The target was KdsC, the 3-deoxy-D-manno-octulosonate 8-phosphate phosphatase of Gammaproteobacteria. Its binding site combined the start of the chain with a patch of helix, strand and loop much further along the sequence. The binder was a nanobody of 113 residues. All structures and changes in binding described here came from computation, and none from measurement.

Target sequence: MQNRIEKAKKIKLLILDVDGVLTDAKLYFDEQGKEYKAFNVRDGLGIKLLQKAGIEVAVISGRASKPVELRMEMLGIKLVYLGQLDKGEAFKDIIAKVGCTADQAAHVGDDLIDLPVLIQVGLAIAVQDASEFILPYVDWQTHLTGGHGAVREVCDFILQAQGKMDGLVESFKKI

Starting nanobody: QVQLVESGGGLVQPGRSLRLSCAASGYDISDLLVAWYRQAPGKQRELVASITSGGRTRYADSVKGRFTISRDNGKNTVYLQMNSLKPEDTAVYYCNVPRYGYWGQGTQVTVSS

Predicted structure:
């Protein structure tokens, strides 16, 4: 707990996987091959709160998907890397664009493809239902599962560790 | 400075038990997966057991049913209870935190009549 708080205080950038992190890892298709995705609205607010607090949010996905593009646009996420088979290269590009160190980045992942990012970041996080084979390499495993509030749990923790949550709560109480 | 210190090794007869301890200092390991590895002379280091922060365990097939890994986060310590020891269990046993590459110095376990 104490180490996790100290690492979270340094975070300027949260990098998220999509499938199994922002979603529950299910693929939904109709008979024409049209893909659907379900995103959690509570995660969405958590992301907007991080952005309001000056913390950048980025996404790296191994899949290219129109529903993901639309969701990222709705959330105002500009650093969107889709169809990435080598997430480690995407990570290097993101931190260069943000102008932060790897130690100032956090990543939430759920499976082996996330390891190249998880092993580099200062705060490595697995969702509750992540592959057991990434657990040796994370600082923290969430209580909530992917697509069911795990990302919101991370957002709230970072904001609390940085002492920014109280101010955000007060801003919503106005009027 | 972070240290992992193993203890509890020794010379025992086959069929007997030993309990290994891995005490961490300089870093709170309660949120981290901790593993026990072992290395016999002339062999590669192999995973023996691991335990997550939530207490979920995994074991190598060669030790299942005989070894039990546990943790006491209040003492910042992980244990390996080794029952029904065999000569094949003879090795140096290491405590490891894979996230940061922390290793202990190792403790010798020798199972011999």
């Amino acid at each position: 707990m104490q180490n996790r708080i100290e690492k979270a205080k340094k975070i300027k950038l949260l990098i998220l996987d999509v499938d199994g992190v922002l979603t529950d890892a299910k693929l939904y298709f109709d008979e024409q091959g049209k893909e659907y995705k379900a995103f959690n609205v509570r995660d969405g607010l958590g992301i907007k709160l991080l952005q309001k607090a000056g913390i950048e949010v980025a996404v790296i996905s191994g899949r290219a998907s129109k529903p993901v593009e639309l969701r990222m646009e709705m959330l105002g996420i500009k650093l969107v890397y889709l169809g990435q088979l080598d997430k480690g290269e995407a990570f290097k590009d993101i931190i260069a664009k943000v102008g932060c160190t790897a130690d100032q980045a956090a990543h939430v992942g759920d499976d082996l493809i996330d390891l190249p990012v998880l092993i580099q970041v200062g705060l490595a996080i697995a969702v509750q239902d992540a592959s057991e084979f990434i657990l040796p390499y994370v600082d923290w495993q969430t209580h909530l599962t992917g697509g069911h509030g795990a990302v919101r749990e991370v957002c709230d923790f970072i904001l609390q560790a940085q002492g920014k949550m109280d101010g955000l709560v007060e801003s919503f109480k106005k009027i | 400075q972070v240290q992992l210190v193993e203890s509890g090794g020794g010379l025992v007869q086959p069929g007997r038990s030993l309990r290994l301890s891995c005490a961490a200092s300089g870093y709170d390991i309660s949120d981290l997966l901790v593993a026990w590895y072992r290395q016999a002379p002339g062999k590669q280091r192999e995973l023996v057991a691991s335990i997550t922060s939530g207490g979920r365990t995994r074991y190598a097939d060669s030790v299942k049913g005989r070894f039990t890994i546990s943790r006491d986060n209040g003492k910042n310590t992980v244990y390996l209870q080794m029952n029904s020891l065999k000569p094949e269990d003879t090795a140096v046993y290491y405590c490891n935190v894979p996230r940061y590459g922390y290793w202990g110095q190792g403790t010798q376990v020798t199972v011999s009549s």

Residues were numbered sequentially along each chain, without an antibody scheme. In the starting model, the nanobody's CDR1 loop reached from target Met1, Asn3 and Arg4 to Leu135, Pro136 and Asp139. Arg58 in CDR2 formed a salt bridge with target Glu132, and CDR3 lay along the target loop from Pro136 to Asp139. At each step, a script made one or two swaps in the best nanobody so far, called the reference, and the variant was compared with it.

## Step 1: L33T

Leu33 in CDR1 rested against target Leu135 and Pro136, and L33T put a smaller, polar side chain in its place. Predicted binding was essentially unchanged, so the starting design remained the reference.

Thr33 kept the Pro136 contact and hydrogen-bonded to the Leu135 backbone. Binder Thr52 also settled against Leu135, and binder Arg99 gained a hydrogen bond to the backbone of target Tyr137. These additions may have offset the loss of leucine's nonpolar surface.

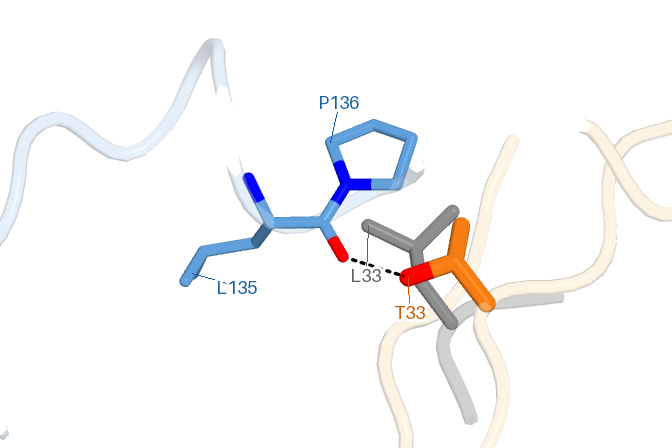
L33T is shown with the old side chain in gray, the new one in orange, and target Leu135 and Pro136 in blue. Throughout, dashed lines are the polar contacts of just the one model drawn; the text follows the consensus of the predictions, so the two can differ.

## Step 2: D28Y and P98A

D28Y replaced a CDR1 aspartate that had a backbone hydrogen bond with target Asn3, while P98A replaced a CDR3 proline lying against target Pro136 and Tyr137. The modelled interface deteriorated severely, and both swaps were dropped.

The variant could not be placed reliably on the target, leaving its contacts unknown. Loss of the rigid proline ring may have loosened CDR3, but the bulky new tyrosine could equally have been responsible.

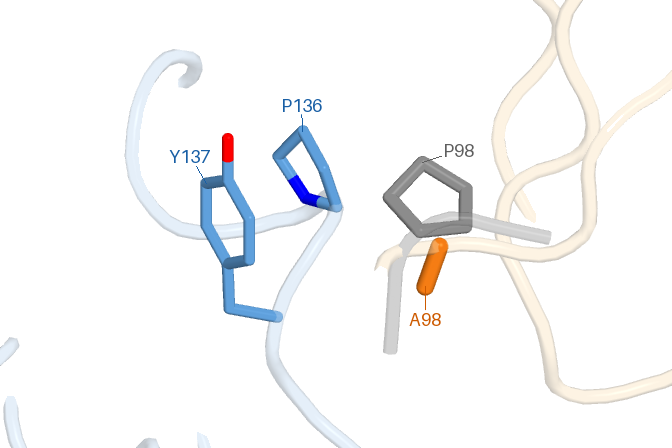
P98A is overlaid on the reference pose beside target Pro136 and Tyr137.

## Step 3: T52S and R99G

This step paired T52S, at a CDR2 residue that only grazed target Leu135, with R99G in CDR3. Arg99 hydrogen-bonded to the backbones of target Leu118 and Val121, and its own backbone bonded to that of Pro136. It also lay along Tyr137, Val138 and Asp139, forming a salt bridge with the last. The pair was predicted to diminish binding greatly and was rejected.

No dependable model of the complex emerged. Removing so well connected an arginine seemed the likelier cause, although the swaps were not separated.

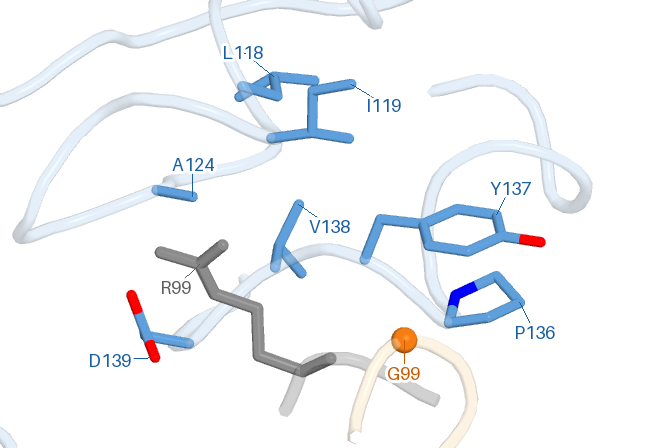
R99G is superimposed on the reference pose among target Leu118, Ile119, Ala124 and Pro136 to Asp139.

## Step 4: D31E and G101N

D31E lengthened a CDR1 residue that formed a salt bridge with target Arg4 and a hydrogen bond to the Met1 backbone. G101N changed a CDR3 residue with no consistent target contact. The modelled interaction got stronger, and both swaps entered the reference.

Glu31 retained the salt bridge, though the Met1 bond was absent from this model, and Asn101 found no steady partner. The longer acid may have reached Arg4 more comfortably, or replacing glycine may have stiffened CDR3. Neither swap could be credited alone.

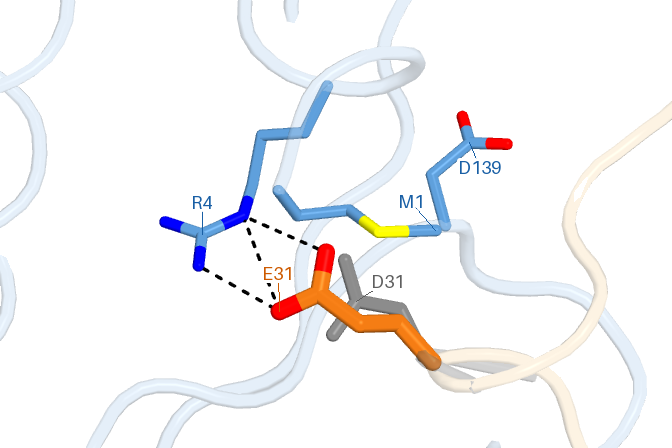
D31E appears with target Met1, Arg4 and Asp139.

## Step 5: L33I

L33I exchanged the leucine lying on target Leu135 and Pro136 for its isomer. The modelled interaction became much weaker, and leucine stayed.

Ile33 touched the same two residues, but neighbouring binder Leu32 lost its contact with target Asp139. Isoleucine branches close to the backbone and may have shifted the loop. Branching alone was an incomplete explanation, however, since threonine shares it and had been tolerated, perhaps thanks to its hydrogen bond.

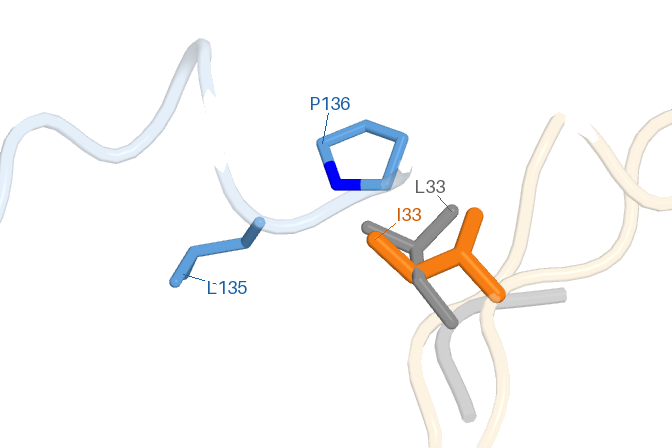
L33I is drawn next to target Leu135 and Pro136.

## Step 6: L32Y

Leu32 in CDR1 sat against target Asp139, and L32Y introduced a larger, aromatic side chain there. This swap was predicted to diminish binding sharply and was not kept.

The nanobody's position became too uncertain to assign contacts. Tyrosine may have been too large for a spot where binder Arg99 and Tyr100 also converged on Asp139.

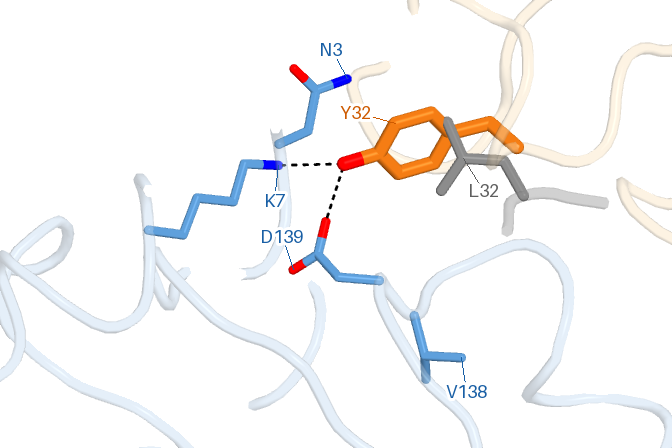
L32Y is shown with target Asn3, Lys7, Val138 and Asp139.

## Step 7: R99I

R99I put a branched hydrocarbon in place of the CDR3 arginine. In the reference, Arg99 bonded to the backbones of target Val121 and Pro136, lay along Tyr137 to Asp139, and paired with the charge of Asp139. A large deterioration of the modelled interface followed, and arginine was retained.

No trustworthy arrangement was found for the variant. This single swap isolated the importance of Arg99, probably because isoleucine has neither its reach, its positive charge nor its side-chain hydrogen-bond donors.

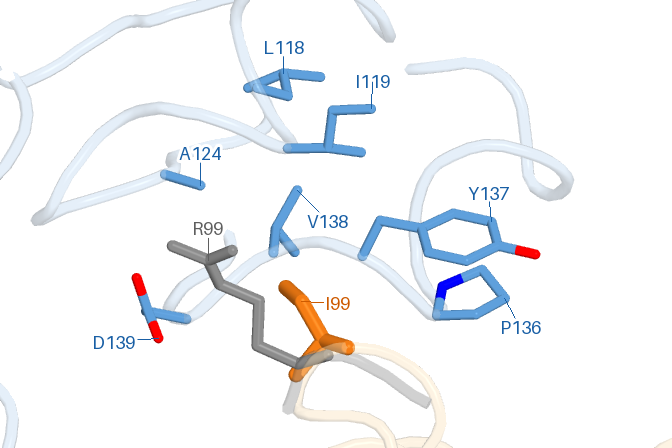
R99I is laid onto the reference pose with target Leu118, Ile119, Ala124 and Pro136 to Asp139.

## Step 8: S30T and E31S

Two adjacent CDR1 residues changed through S30T and E31S. Ser30 had no persistent target contact, whereas Glu31 held the salt bridge to target Arg4. The modelled interaction got far weaker, leaving the reference as it was.

Thr30 merely brushed target Met1, and Ser31 made only glancing contact with Met1, Arg4 and Asp139. Loss of the charge pair was the most plausible reason, though a contribution from S30T could not be excluded.

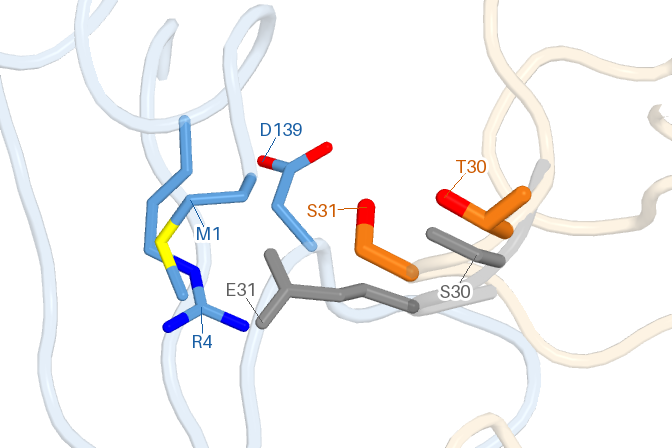
S30T and E31S are displayed with target Met1, Arg4 and Asp139.

## Step 9: Y27S and L33I

Y27S removed a CDR1 ring that leaned on target Asn3, and L33I again altered the residue covering target Leu135 and Pro136. Together they were predicted to diminish binding heavily, and neither was carried forward.

The complex was too uncertain for its contacts to be read. Because L33I had been very damaging alone, the step revealed little about serine at position 27.

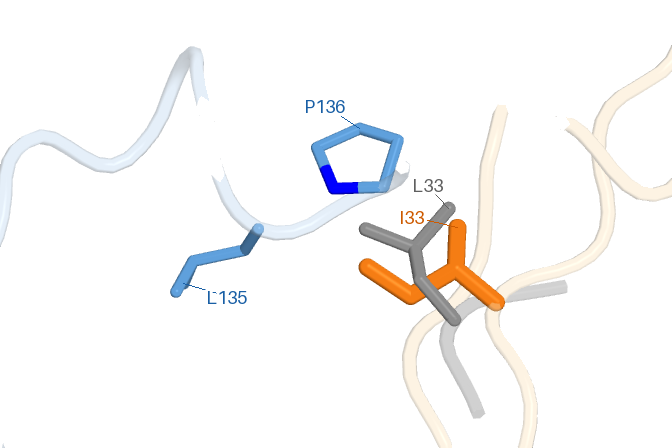
The L33I swap of this pair is seen beside target Leu135 and Pro136.

## Step 10: P98E

P98E substituted a flexible acid for the CDR3 proline that nestled against target Pro136 and Tyr137. The modelled interface deteriorated greatly, so proline remained.

The variant had no well-defined placement. Glutamate would have removed the ring's restraint on the backbone just before binder Arg99 and brought a charge to a largely nonpolar contact, either of which might have been costly.

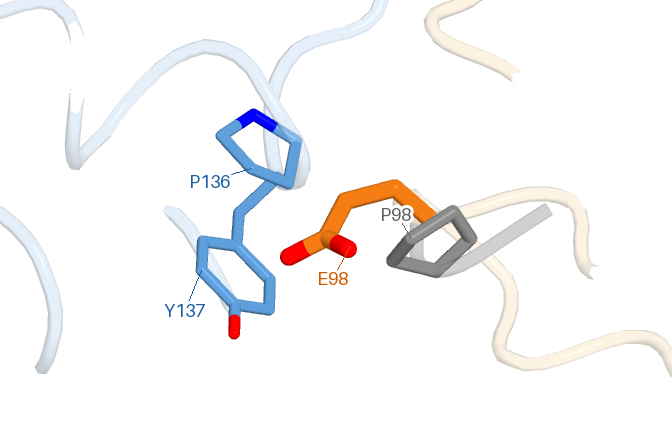
P98E is overlaid on the reference pose near target Pro136 and Tyr137.

## Step 11: L33F

L33F placed an aromatic ring where leucine had met target Leu135 and Pro136. The swap was predicted to boost binding, and it joined D31E and G101N in the reference.

Phe33 had the same two partners, so the gain presumably lay in the quality of the fit. A broad, flat ring could cover a leucine and a proline more fully than the side chains tried earlier.

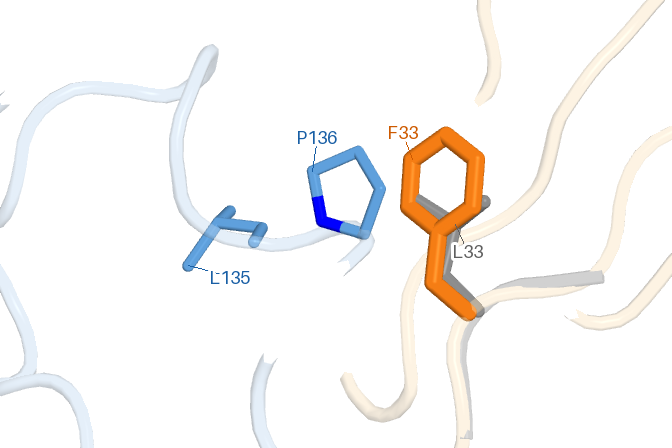
L33F is pictured against target Leu135 and Pro136.

## Step 12: E31V and R99W

E31V and R99W made two charged binder residues hydrophobic. In the current reference, Glu31 paired with target Arg4, touched Met1 and bonded to its backbone. Arg99 bonded to the backbones of target Leu118, Val121 and Pro136 and ran along Tyr137 to Asp139, its salt-bridge partner. The modelled interaction weakened drastically, and the variant was discarded.

No reliable complex was obtained. Neither new residue could form a salt bridge, which fitted the losses in steps 7 and 8, but the share due to each was unknown.

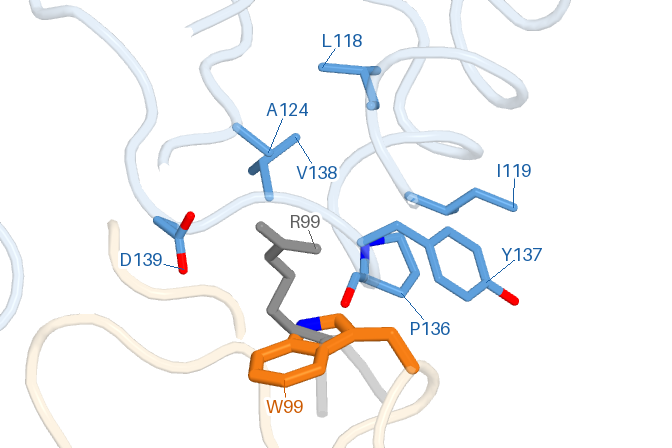
R99W is superimposed on the reference pose amid target Leu118, Ile119, Ala124 and Pro136 to Asp139.

## Step 13: Y27D and P98K

Y27D replaced the tyrosine beside target Asn3 with an acid, and P98K replaced the proline on target Pro136 and Tyr137 with a base. The modelled interface deteriorated, and the reference stood.

Lys98 preserved both of proline's contacts, but Asp27 scarcely reached Asn3. Binder Arg99 gained a bond to the Tyr137 backbone, while binder Glu31 lost its bond to target Met1. A looser hold on the start of the target chain, a less rigid CDR3, or both could have explained the decline.

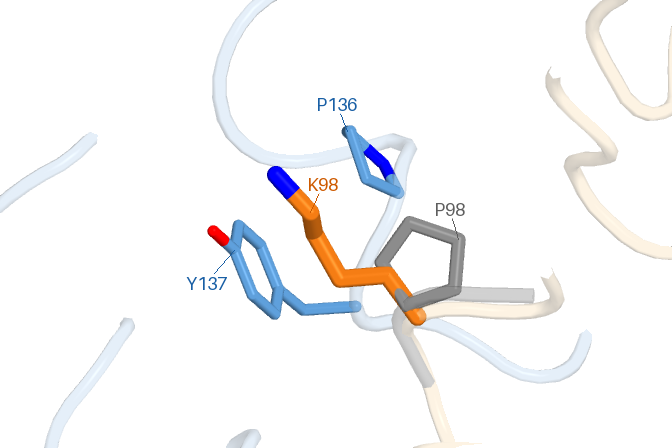
P98K appears alongside target Pro136 and Tyr137.

## Step 14: F33A

F33A cut the side chain covering target Leu135 and Pro136 back to a methyl group. The result was a much weaker modelled interaction, and phenylalanine was kept.

Ala33 reached only Pro136, and binder Leu32 lost contact with target Asp139, as it had with L33I. Alanine apparently left the nonpolar patch partly uncovered without offering a compensating hydrogen bond like threonine's.

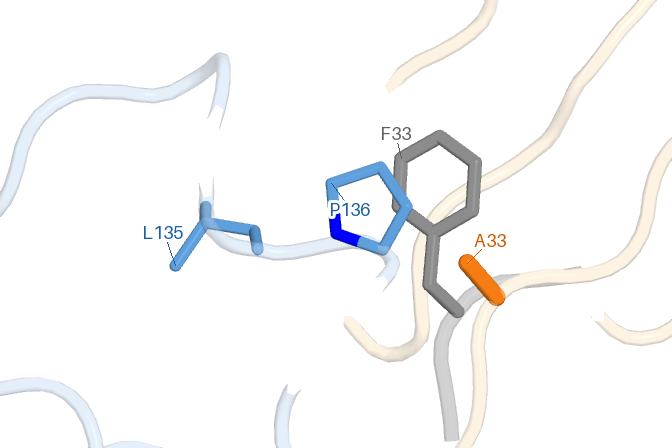
F33A is shown with target Leu135 and Pro136.

## Step 15: S53T

Ser53 in CDR2 made only marginal contact with target Gln141, and S53T added a methyl group to it. The modelled interface held about level, so the swap was not adopted.

Thr53 skimmed target Asp139 and Gln141 without engaging either firmly. At this edge of the site, the extra methyl seemed to add nothing useful.

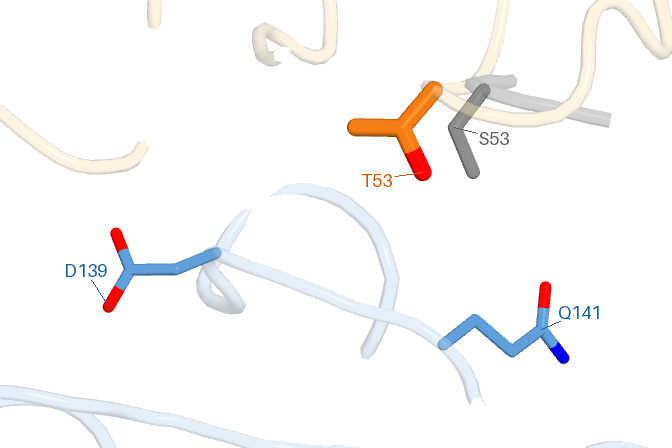
S53T is drawn near target Asp139 and Gln141.

## Step 16: S53G

S53G removed the side chain of the same serine, which had lightly touched target Gln141. The modelled interface improved, and Gly53 became part of the reference.

Glycine made no lasting contact with the target, so the contacts did not explain the gain. It allows backbone angles that are unfavourable for serine and threonine and may have let CDR2 relax, but this remained conjecture.

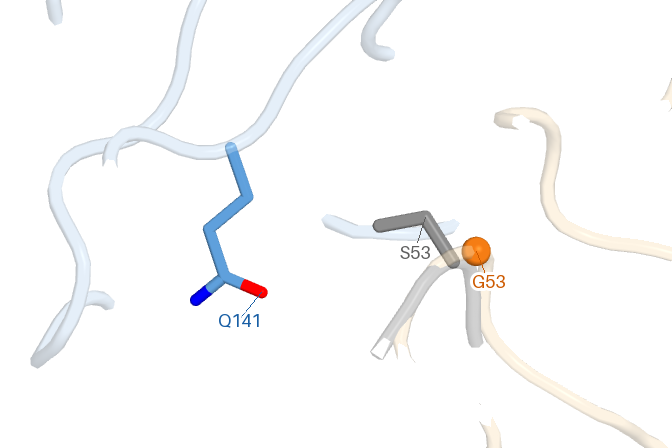
S53G is seen with target Gln141.

## Step 17: Y27H

Y27H exchanged the tyrosine resting on target Asn3 for a smaller ring containing nitrogen. With it the modelled interaction got stronger, and the swap was carried forward.

His27 stayed against Asn3 and also hydrogen-bonded to it. Neighbouring binder Asp28 gained bonds to the backbones of target Met1 and Gln2 and settled against Gln2. In this model, its backbone bond with Asn3 disappeared, as did a bond from binder Tyr100 to target Lys7. Histidine probably suited the asparagine by combining a flat surface with a polar partner, perhaps letting CDR1 sit closer.

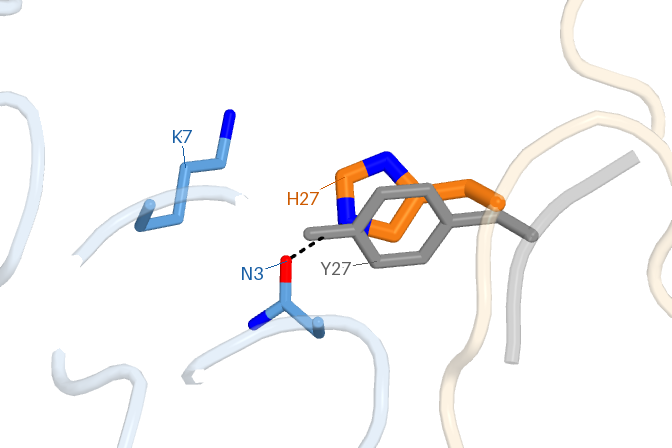
Y27H is displayed beside target Asn3 and Lys7.

## Step 18: P98L

P98L put a larger nonpolar side chain in place of the proline contacting target Pro136 and Tyr137. It was predicted to diminish binding substantially and was rejected.

Leu98 kept both partners, yet binder Asp28 lost its close contacts with target Gln2 and Asn3, along with a hydrogen bond to the Asn3 backbone seen in the reference for this comparison. Proline's value therefore seemed to lie partly in its shape and rigidity, which may have helped to seat the whole nanobody.

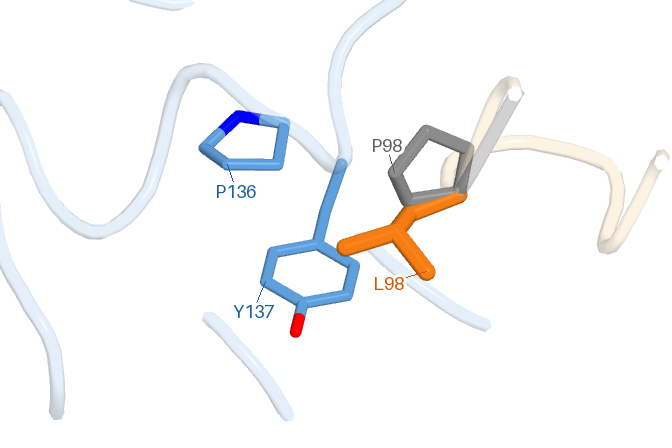
P98L is pictured with target Pro136 and Tyr137.

## The resulting design and its site

The best design was the reference established in step 17, carrying Y27H, D31E, L33F, S53G and G101N. Its modelled interaction was far stronger than that of the starting nanobody, and its interface was predicted with confidence.

Final nanobody: QVQLVESGGGLVQPGRSLRLSCAASGHDISELFVAWYRQAPGKQRELVASITGGGRTRYADSVKGRFTISRDNGKNTVYLQMNSLKPEDTAVYYCNVPRYNYWGQGTQVTVSS

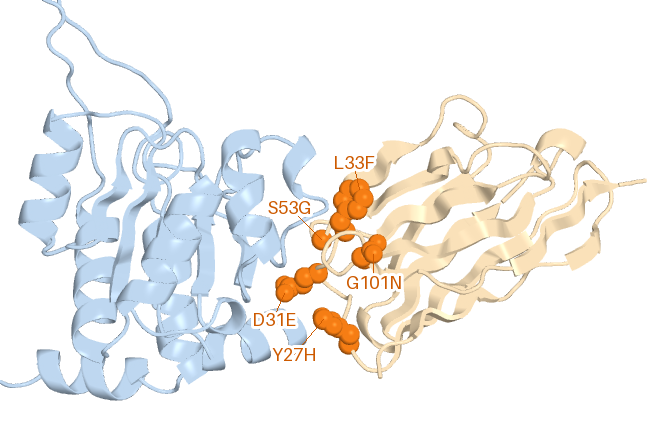
The whole final complex is shown with the target in pale blue, the nanobody in pale orange, and side chains that differ from the start as orange spheres.

In CDR3, the predictions favoured proline at position 98 against target Pro136 and Tyr137, followed by arginine at 99 to bond with the target backbone and pair with Asp139. In CDR1, they favoured histidine at 27 for target Asn3, an acid at 31 for Arg4, leucine at 32 beside Asp139, and phenylalanine at 33 over Leu135 and Pro136. The advantage of Glu31 over aspartate was seen only together with Asn101. Glycine was preferred at the peripheral position 53. Binder Asp28, Ser30, Arg58 and Tyr100 supplied further polar contacts, although none was tested alone.

The predictions argued against replacing Pro98 or Arg99, enlarging Leu32 to tyrosine, or putting isoleucine or alanine at 33. On the evidence of paired swaps, they also discouraged removing the charge at 31. Overall, they favoured a nanobody that covered the small nonpolar patch with well-fitted rings, met target Arg4 and Asp139 with opposite charges, and offered hydrogen bonds to the exposed target backbone.